Designing a nanobody against a metal-dependent transcriptional regulator

The target, a metal-dependent transcriptional regulator from Natrialbaceae: MTDASQYLLVCYLAAEDGAESVSPGYVADELDRSPAVATETLQRLAEEGYLTYEPYDGATLTASGRETAAELYESYAVLATFFRDILELEDPEREAMALAGSVSTLVTERVADTLLETEDADSVDVPARQSTTENR

The starting nanobody, numbered sequentially along its chain: QVQLQESGGGLVQPGGSLRLSCAASGSDWLALGTGWYRQDPGKGRELVALIRLSGRLKYAGSVKGRFTISRDNAKNTVYLEMSSLKPEDTAVYYCNALRVDKDLNLASFWGQGTQVTVSS

The two are predicted to dock like this:
């Protein structure tokens, strides 16, 4: 579910920045949700085993939750980079977060290929025959 | 900062085999692609093999069927298994990786190169 994916990503990104846990208020602010909705969603994700949730300690990803969030992060990072560097969007991270859990592996891979083609690896592109004719 | 170290080069007879390694050290974020390139003196670098984030592979036509690229994510290492080596494969082999760091910056990194010489 896309909404659940956004919560897991917020927890993951905070942990990568050194946070030991995240509060419902922090998540609500990051995702533009009410604190009540954020608390309810964190509790549900805890019941499902993706995180632990304590009222004063906040939410912390479990091993299972971290594994899922890491997979979501892969797509998020590719998309955010594409939105920033190729599409030059004003808020590329917000756009990538909005798509969390909704983008297939194939789409992520093709976006990553596009990034490869625009960097130094692009200078080694081998499909030059496509640029000459369609009749090969 | 990410550092790439190639190893495994050397002198081998025609028909022989070598395994090149490209070990990444430092903070590993997200590698969009890691590849092997080779260069003759006075010429530009040419792609030999590429492994993408997806695991999809690309090979230069001249090495297809003889070279195999693979990745060990646990060791942050990319390998090039070279077999049926020919004198034409003699070159300095370089590892290159395109990475996305935690600030979402794209950065391309090159190793220092490893010499492969195929001669009798």
């Amino acid at each position: 579910m896309t909404d659940a994916s956004q919560y897991l990503l917020v927890c993951y990104l905070a942990a990568e920045d050194g946070a030991e846990s995240v509060s419902p208020g922090y998540v609500a602010d990051e995702l533009d949700r009410s604190p009540a909705v954020a608390t309810e969603t964190l509790q549900r994700l805890a019941e499902e085993g993706y995180l632990t949730y304590e009222p004063y300690d906040g939410a912390t990803l479990t091993a299972s939750g971290r594994e899922t969030a890491a997979e979501l992060y892969e797509s998020y990072a590719v998309l955010a980079t594409f939105f920033r560097d190729i599409l030059e969007l004003e808020d590329p991270e917000r756009e990538a977060m909005a798509l969390a859990g909704s983008v297939s592996t194939l789409v992520t891979e093709r976006v990553a290929d596009t990034l490869l083609e625009t960097e130094d690896a692009d200078s080694v592109d081998v499909p030059a025959r496509q640029s000459t004719t369609e009749n090969r | 900062q990410v550092q790439l170290q190639e190893s495994g080069g050397g002198l081998v007879q025609p028909g022989g085999s070598l395994r090149l390694s490209c070990a990444a050290s430092g903070s590993d974020w997200l590698a969009l692609g890691t590849g092997w390139y080779r260069q003759d003196p006075g010429k530009g670098r040419e792609l030999v093999a590429l492994i993408r984030l997806s695991g999809r592979l690309k090979y230069a036509g001249s090495v297809k069927g003889r070279f195999t690229i693979s990745r060990d994510n646990a060791k942050n290492t990319v390998y090039l298994e070279m077999s049926s080596l020919k004198p034409e494969d003699t070159a300095v082999y370089y590892c290159n990786a395109l990475r996305v760091d935690k600030d979402l910056n794209l950065a391309s990194f090159w190793g220092q190169g490893t010499q492969v010489t195929v001669s009798s």

Every structure and binding outcome here comes from computer prediction, not from measurement.

Trial 1. What does L32N+L53N+R56H do to the starting design, the initial template? Prediction: The modelled interaction gets much weaker, with no reliable pose. In the template, CDR1's L32 rests against target L115 and L116. In CDR2, L53 touches target E74, while R56 forms a salt bridge with D113 and lies near the like-charged R110. Trading leucines for polar asparagines probably sacrifices packing, and mostly neutral histidine is a poor substitute in a salt bridge.

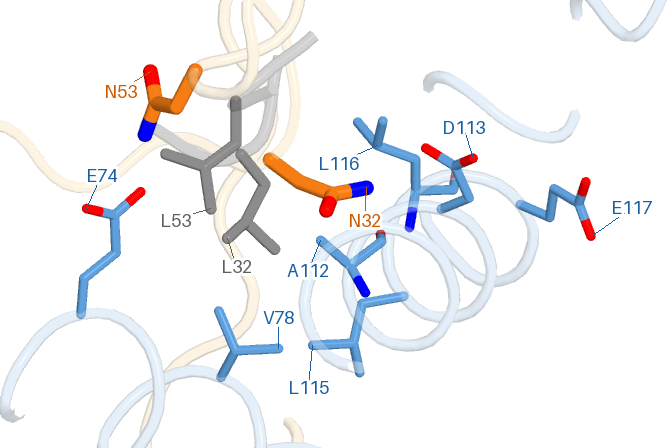
L32N and L53N on the template's pose near target E74, L115 and L116, with old side chains gray, new ones orange and target residues blue. Throughout, dashed lines are the polar contacts of just the one model drawn; the text goes by what most predictions agree on, which may be fewer bonds.

Trial 2. How does L30R+K58N+L104F fare? Prediction: The variant is a far poorer predicted binder and has no dependable placement. The template's L30, in CDR1, packs against target E74, and K58, in CDR2, pairs with target D125. CDR3's L104 contacts A77 and E93 and hydrogen bonds to R84 through the backbone. Neutral asparagine cannot keep the salt bridge, but the three substitutions cannot be judged separately here.

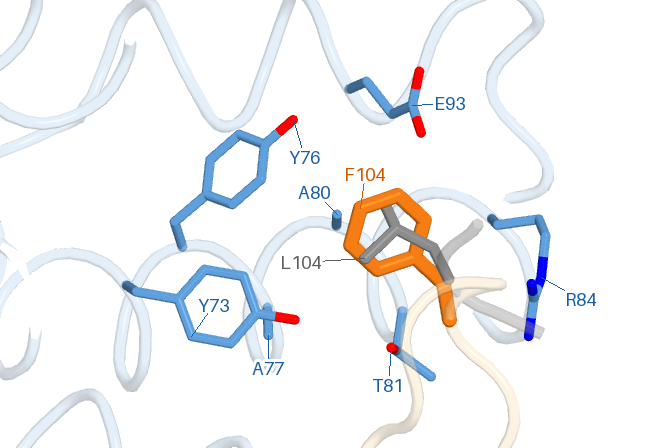
L104F among target Y76, A77, A80, T81, R84 and E93.

Trial 3. What happens with S54L alone? Prediction: The effect is strongly negative. The binder's small, polar S54 sits against target E109, and with leucine there the model cannot settle on a complex. A bulky hydrocarbon may be both too large and too greasy for this spot beside an acidic residue.

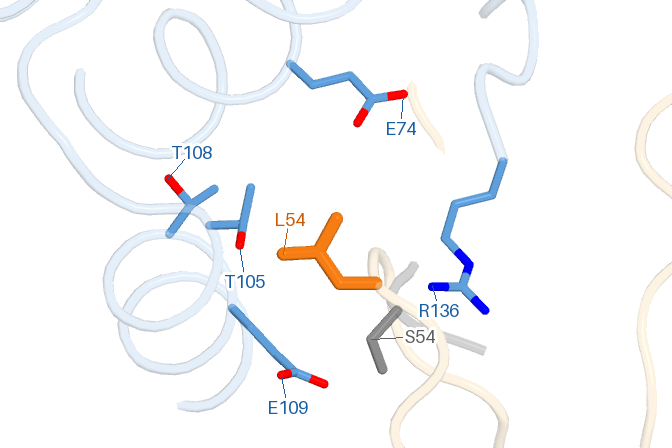
S54L near target T105, T108 and E109.

Trial 4. And R52L, also in CDR2? Prediction: This nanobody is predicted to bind much worse. The template's R52 makes a salt bridge with target D113, which uncharged leucine cannot reproduce, and no convincing pose remains. Arginine's charge, its reach or both seem to matter.

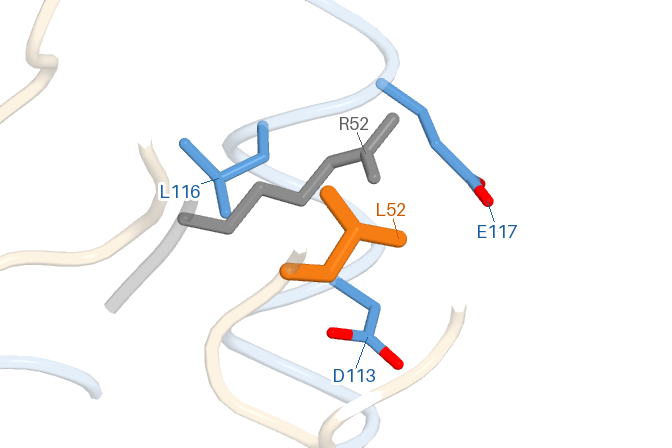
R52L beside target D113, L116 and E117.

Trial 5. What comes of V100R in CDR3? Prediction: It is very harmful, leaving the binding mode uncertain. The binder's V100 only grazes target T81, so lost contact explains little. A long, charged side chain may be hard to accommodate at this edge of the interface.

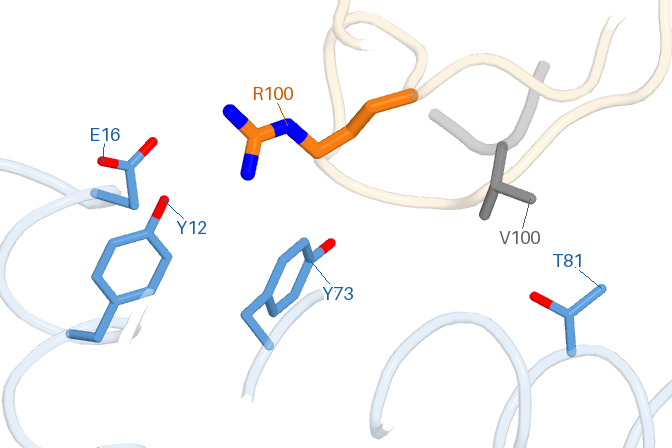
V100R with target Y12, E16, Y73 and T81.

Trial 6. How does L53Y+L98I+L104F compare with the template? Prediction: The modelled interaction gets stronger, and this variant becomes the template. Where L53 simply touched target E74, Y53 hydrogen bonds to it and packs against E109 and A112. CDR3's I98 keeps leucine's contacts with L116 and E119. F104 retains A77 and E93 and spreads onto Y76, A80 and T81, although the backbone bond to R84 drops out. The pose shifts, and binder L32 leaves target L116. The aromatic rings plausibly cover more helical surface, but no substitution can be credited alone. L104F also appeared in trial 2, so its company evidently matters.

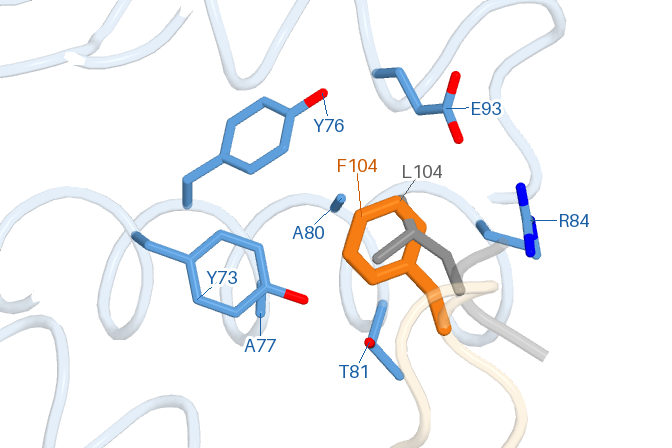
L104F with target Y76, A77, A80, T81 and E93.

Trial 7. What is the effect of G33R+I98V+F104Y? Prediction: Binding is modelled as much weaker, without a trustworthy pose. The template's G33, in CDR1, skims target L116, I98 packs against L116 and E119, and F104 covers the patch around A77 and A80. Arginine could crowd the space glycine leaves, valine has less reach, and tyrosine's hydroxyl may lack room or a partner.

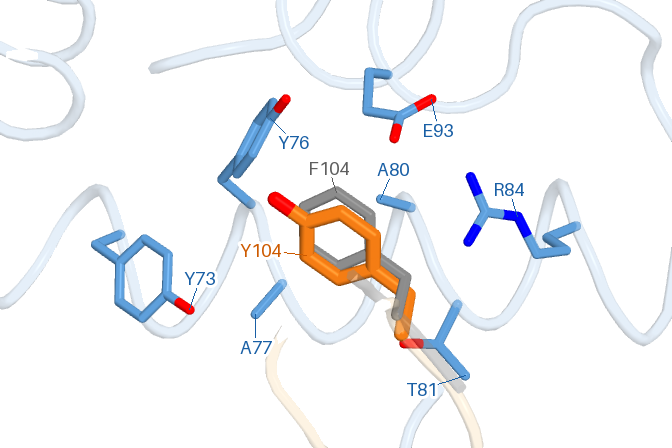
F104Y near target Y73, Y76, A77, A80 and E93.

Trial 8. Where does L32M+R52N+Y53K lead? Prediction: It gives a much poorer predicted binder that the model cannot place reliably. In this template, L32 leans on target L115, R52 packs against L116, and Y53 engages E74, E109 and A112. Lysine might seem suited to those glutamates, but it lacks tyrosine's flat packing surface. Shortening R52 or making position 32 more flexible could be just as responsible.

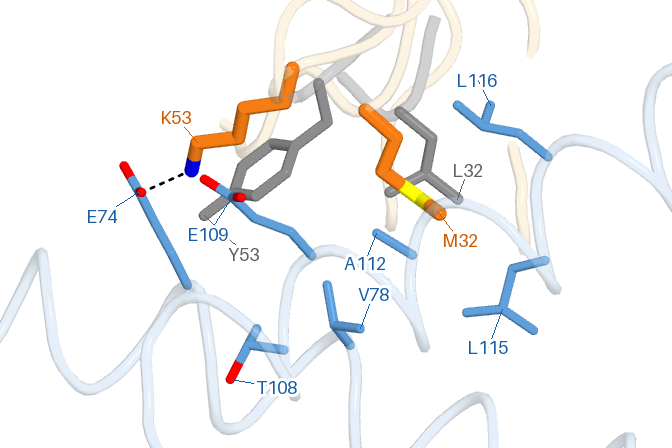
L32M and Y53K near target E74, E109, A112 and L115.

Trial 9. What does L32Y do by itself? Prediction: The substitution is very harmful. The binder's L32 makes a hydrophobic contact with target L115, and tyrosine yields no credible complex. The ring may be too big here. Since asparagine and methionine also appeared in losing combinations, the site may favor leucine's particular shape.

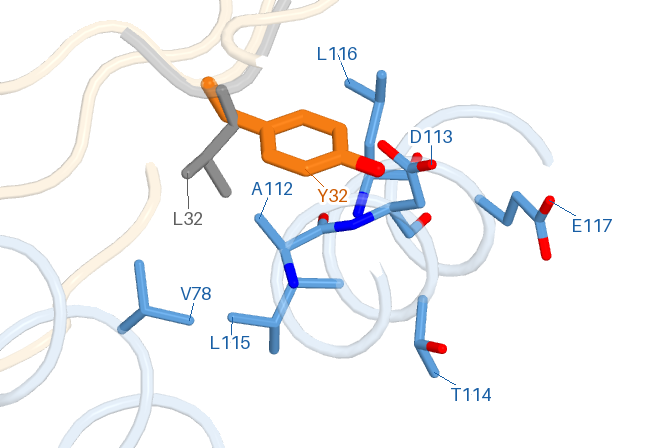
L32Y on the template's pose near target V78, A112, L115 and L116.

Trial 10. What about R52F+Y53L+D103P? Prediction: The effect is sharply negative, and the pose is unresolved. The template's R52 lies against target L116, Y53 hydrogen bonds to E74, and CDR3's D103 has a backbone hydrogen bond with R84. Restoring leucine at 53 removes the hydroxyl, phenylalanine removes the charge at 52, and proline constrains the backbone. Any of these could upset the fit.

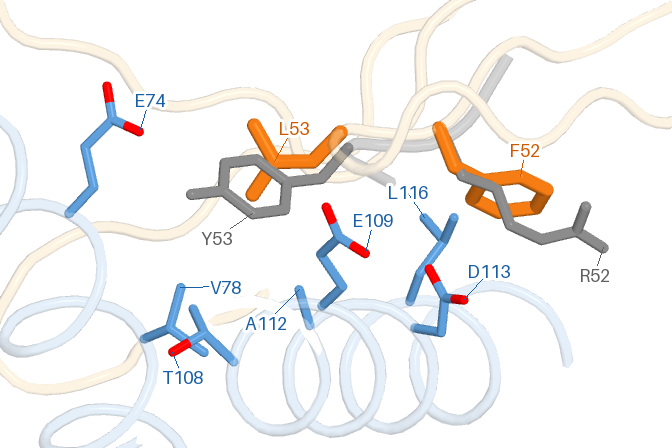
Y53L and R52F on the template's pose near target E74, E109, D113 and L116.

Trial 11. How does Y53K+F104Q+S108T turn out? Prediction: The variant is expected to bind far worse, and no clear pose emerges. CDR3's S108 only brushes target E119 and S131, and threonine is a modest change. The likelier cause is losing the rings of Y53, against target E109 and A112, and F104, against the patch from Y76 to T81.

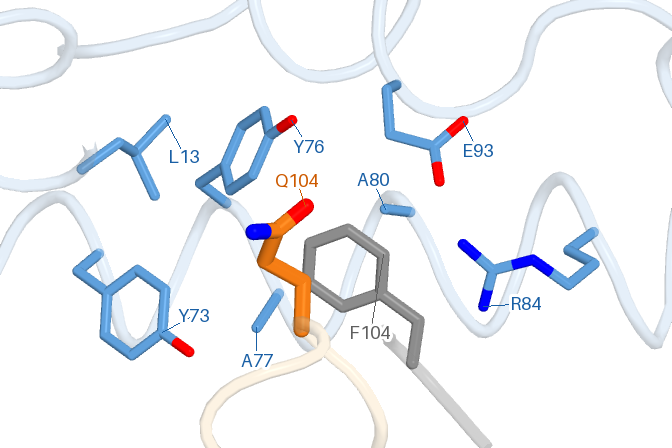
F104Q among target Y73, Y76, A77, A80 and E93.

Trial 12. What follows from G33D+L50E+I98V? Prediction: The modelled interaction weakens greatly, with no dependable arrangement. Binder G33 and L50 lightly touch target L116, and L50, in CDR2, also grazes D120. New negative charges may be unwelcome beside a leucine and an aspartate. Valine could also thin the packing of I98 against L116 and E119, though it is never tested alone.

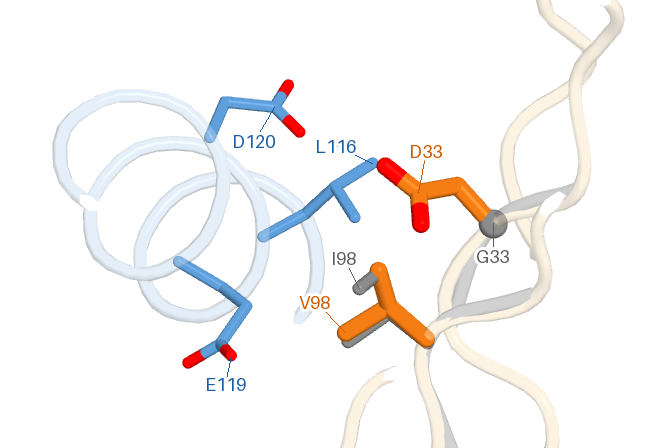
I98V and G33D on the template's pose beside target L116, E119 and D120.

Trial 13. What does the single CDR3 substitution N105R bring? Prediction: It is helpful, and the template now carries it. N105 hardly reached target R84, whereas R105 packs against it despite their shared positive charge. Arginines can stack their flat ends, which may offset the repulsion. Elsewhere, the binder's framework residue Y37 trades contact with target V124 for a hydrogen bond to D120, so part of the benefit could be indirect.

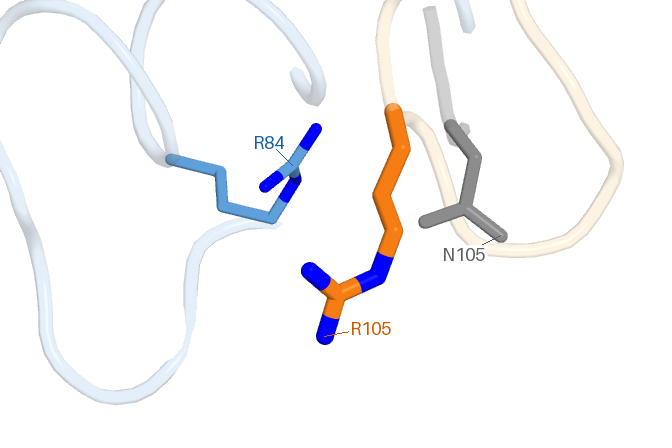
N105R next to target R84.

Trial 14. How does the template respond to F104E+S108R+F109Y? Prediction: The effect is heavily negative, and the model finds no firm pose. Binder S108 skims target E119 and Q130, and F109 has no consistent contact. F104, however, covers Y76, A77, A80, T81 and E93, and again has a backbone bond to R84. Putting glutamate against the alanines and the acidic E93 is the most plausible problem.

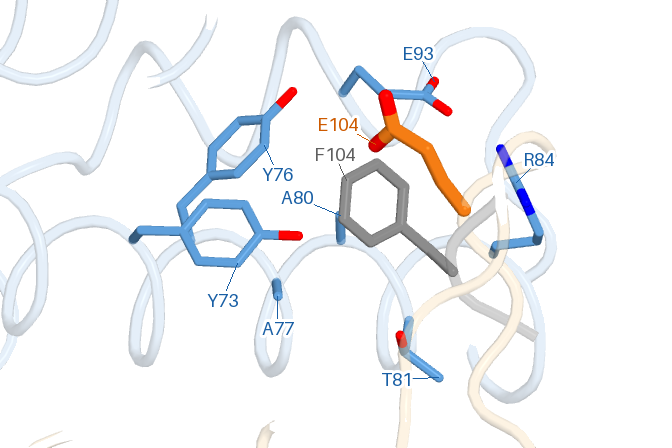
F104E with target Y76, A77, A80, R84 and E93.

Trial 15. And L30H+F104V+S108I? Prediction: This is a much poorer predicted binder, again lacking a reliable placement. The template's L30 rests on target E74, while S108 is peripheral. Valine keeps position 104 hydrophobic but is probably too short to span target Y76 to E93. The more polar H30 or bulkier I108 may contribute as well.

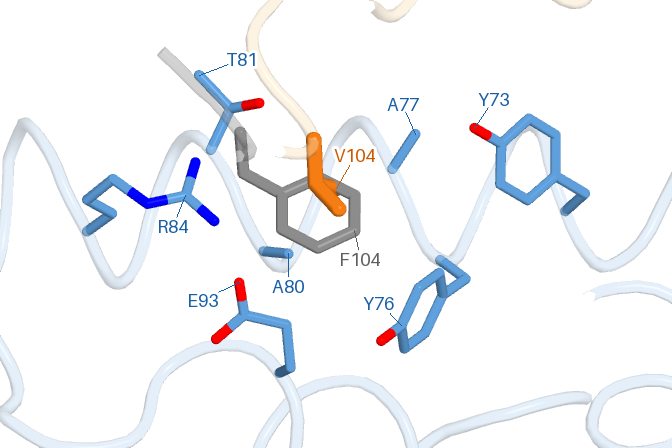
F104V near target Y76, A77, A80, T81 and E93.

Trial 16. What does R99M+D103S+A107V do in CDR3? Prediction: The variant is predicted to bind better and takes over as the template. D103 had only slight contact with target R84 in the preceding template, and S103 makes a backbone hydrogen bond to it. Positions 99 and 107 have no steady target contact before or after. The pose moves, and the binder loses both Y37's bond to target D120 and V100's contact with T81. These contacts do not clearly explain the gain, which might reflect a change in loop shape.

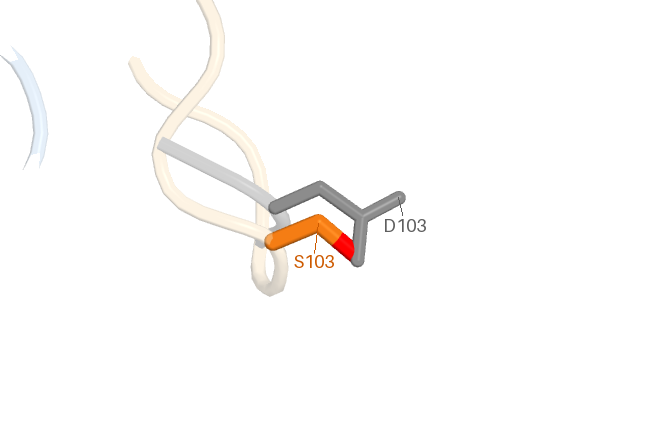
D103S, with no target residue close enough to be drawn.

Trial 17. What happens with S103L? Prediction: It is harmless, scarcely changing the modelled interaction, so the template keeps serine. The pose shifts, but L103 retains the backbone hydrogen bond to target R84. A bond made by the main chain can plausibly survive quite different side chains.

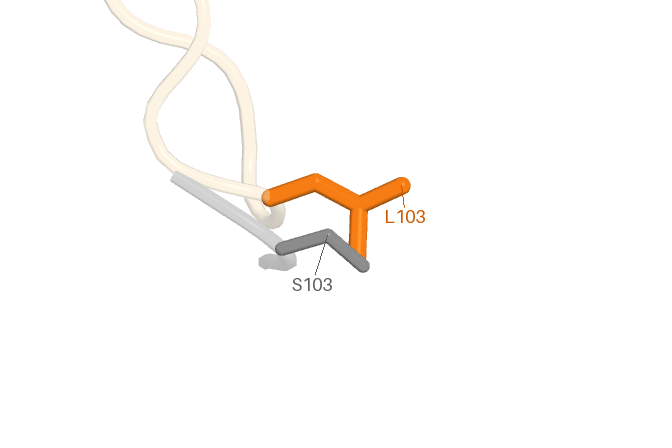
S103L, with no target residue within drawing range.

The best design overall is that of trial 16, carrying L53Y+L98I+R99M+D103S+L104F+N105R+A107V. It has a confidently modelled interface and is a far better predicted binder than the start.

Its sequence: QVQLQESGGGLVQPGGSLRLSCAASGSDWLALGTGWYRQDPGKGRELVALIRYSGRLKYAGSVKGRFTISRDNAKNTVYLEMSSLKPEDTAVYYCNAIMVDKSFRLVSFWGQGTQVTVSS

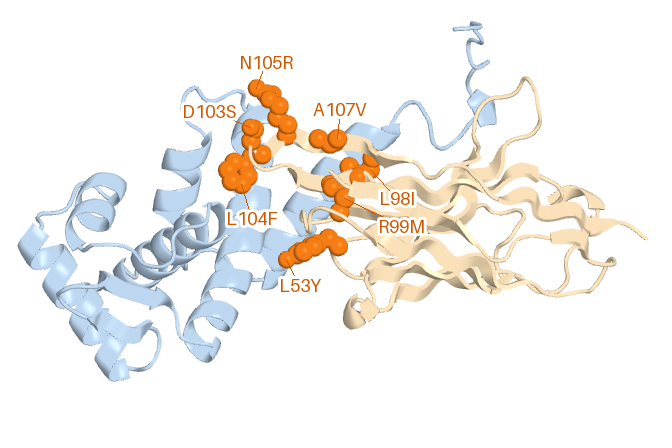
The whole final complex, with the target pale blue, the binder pale orange and side chains that differ from the start as orange spheres.

So what does this target want? The predictions favor a binder that lays hydrophobic and aromatic side chains across its helices while supplying partners for the acidic residues. In CDR3, that means phenylalanine at 104, against target Y73, Y76, A77, A80 and E93, with a backbone bond to T81. Aliphatic I98 meets target L116, and L106 meets T81, L115 and E119. Beside target R84, arginine is favored over asparagine at 105, while 103 accepts serine or leucine.

In CDR2, the predictions favor tyrosine at 53, hydrogen bonding to target E74 and packing against T108, E109 and A112. Around target D113, they favor a small polar S54 for a hydrogen bond, R56 for a salt bridge, and R52, whose long side chain packs against both D113 and L116. In CDR1, leucines at 30 and 32 cover target E74 and L115.

The clearest things to avoid, each predicted to be very harmful alone, are leucine at 52 or 54, tyrosine at 32 and arginine at 100. Smaller or more polar replacements for F104, giving up Y53, charges at 33 or 50 and proline at 103 also look unfavorable, though they were tried only in combinations.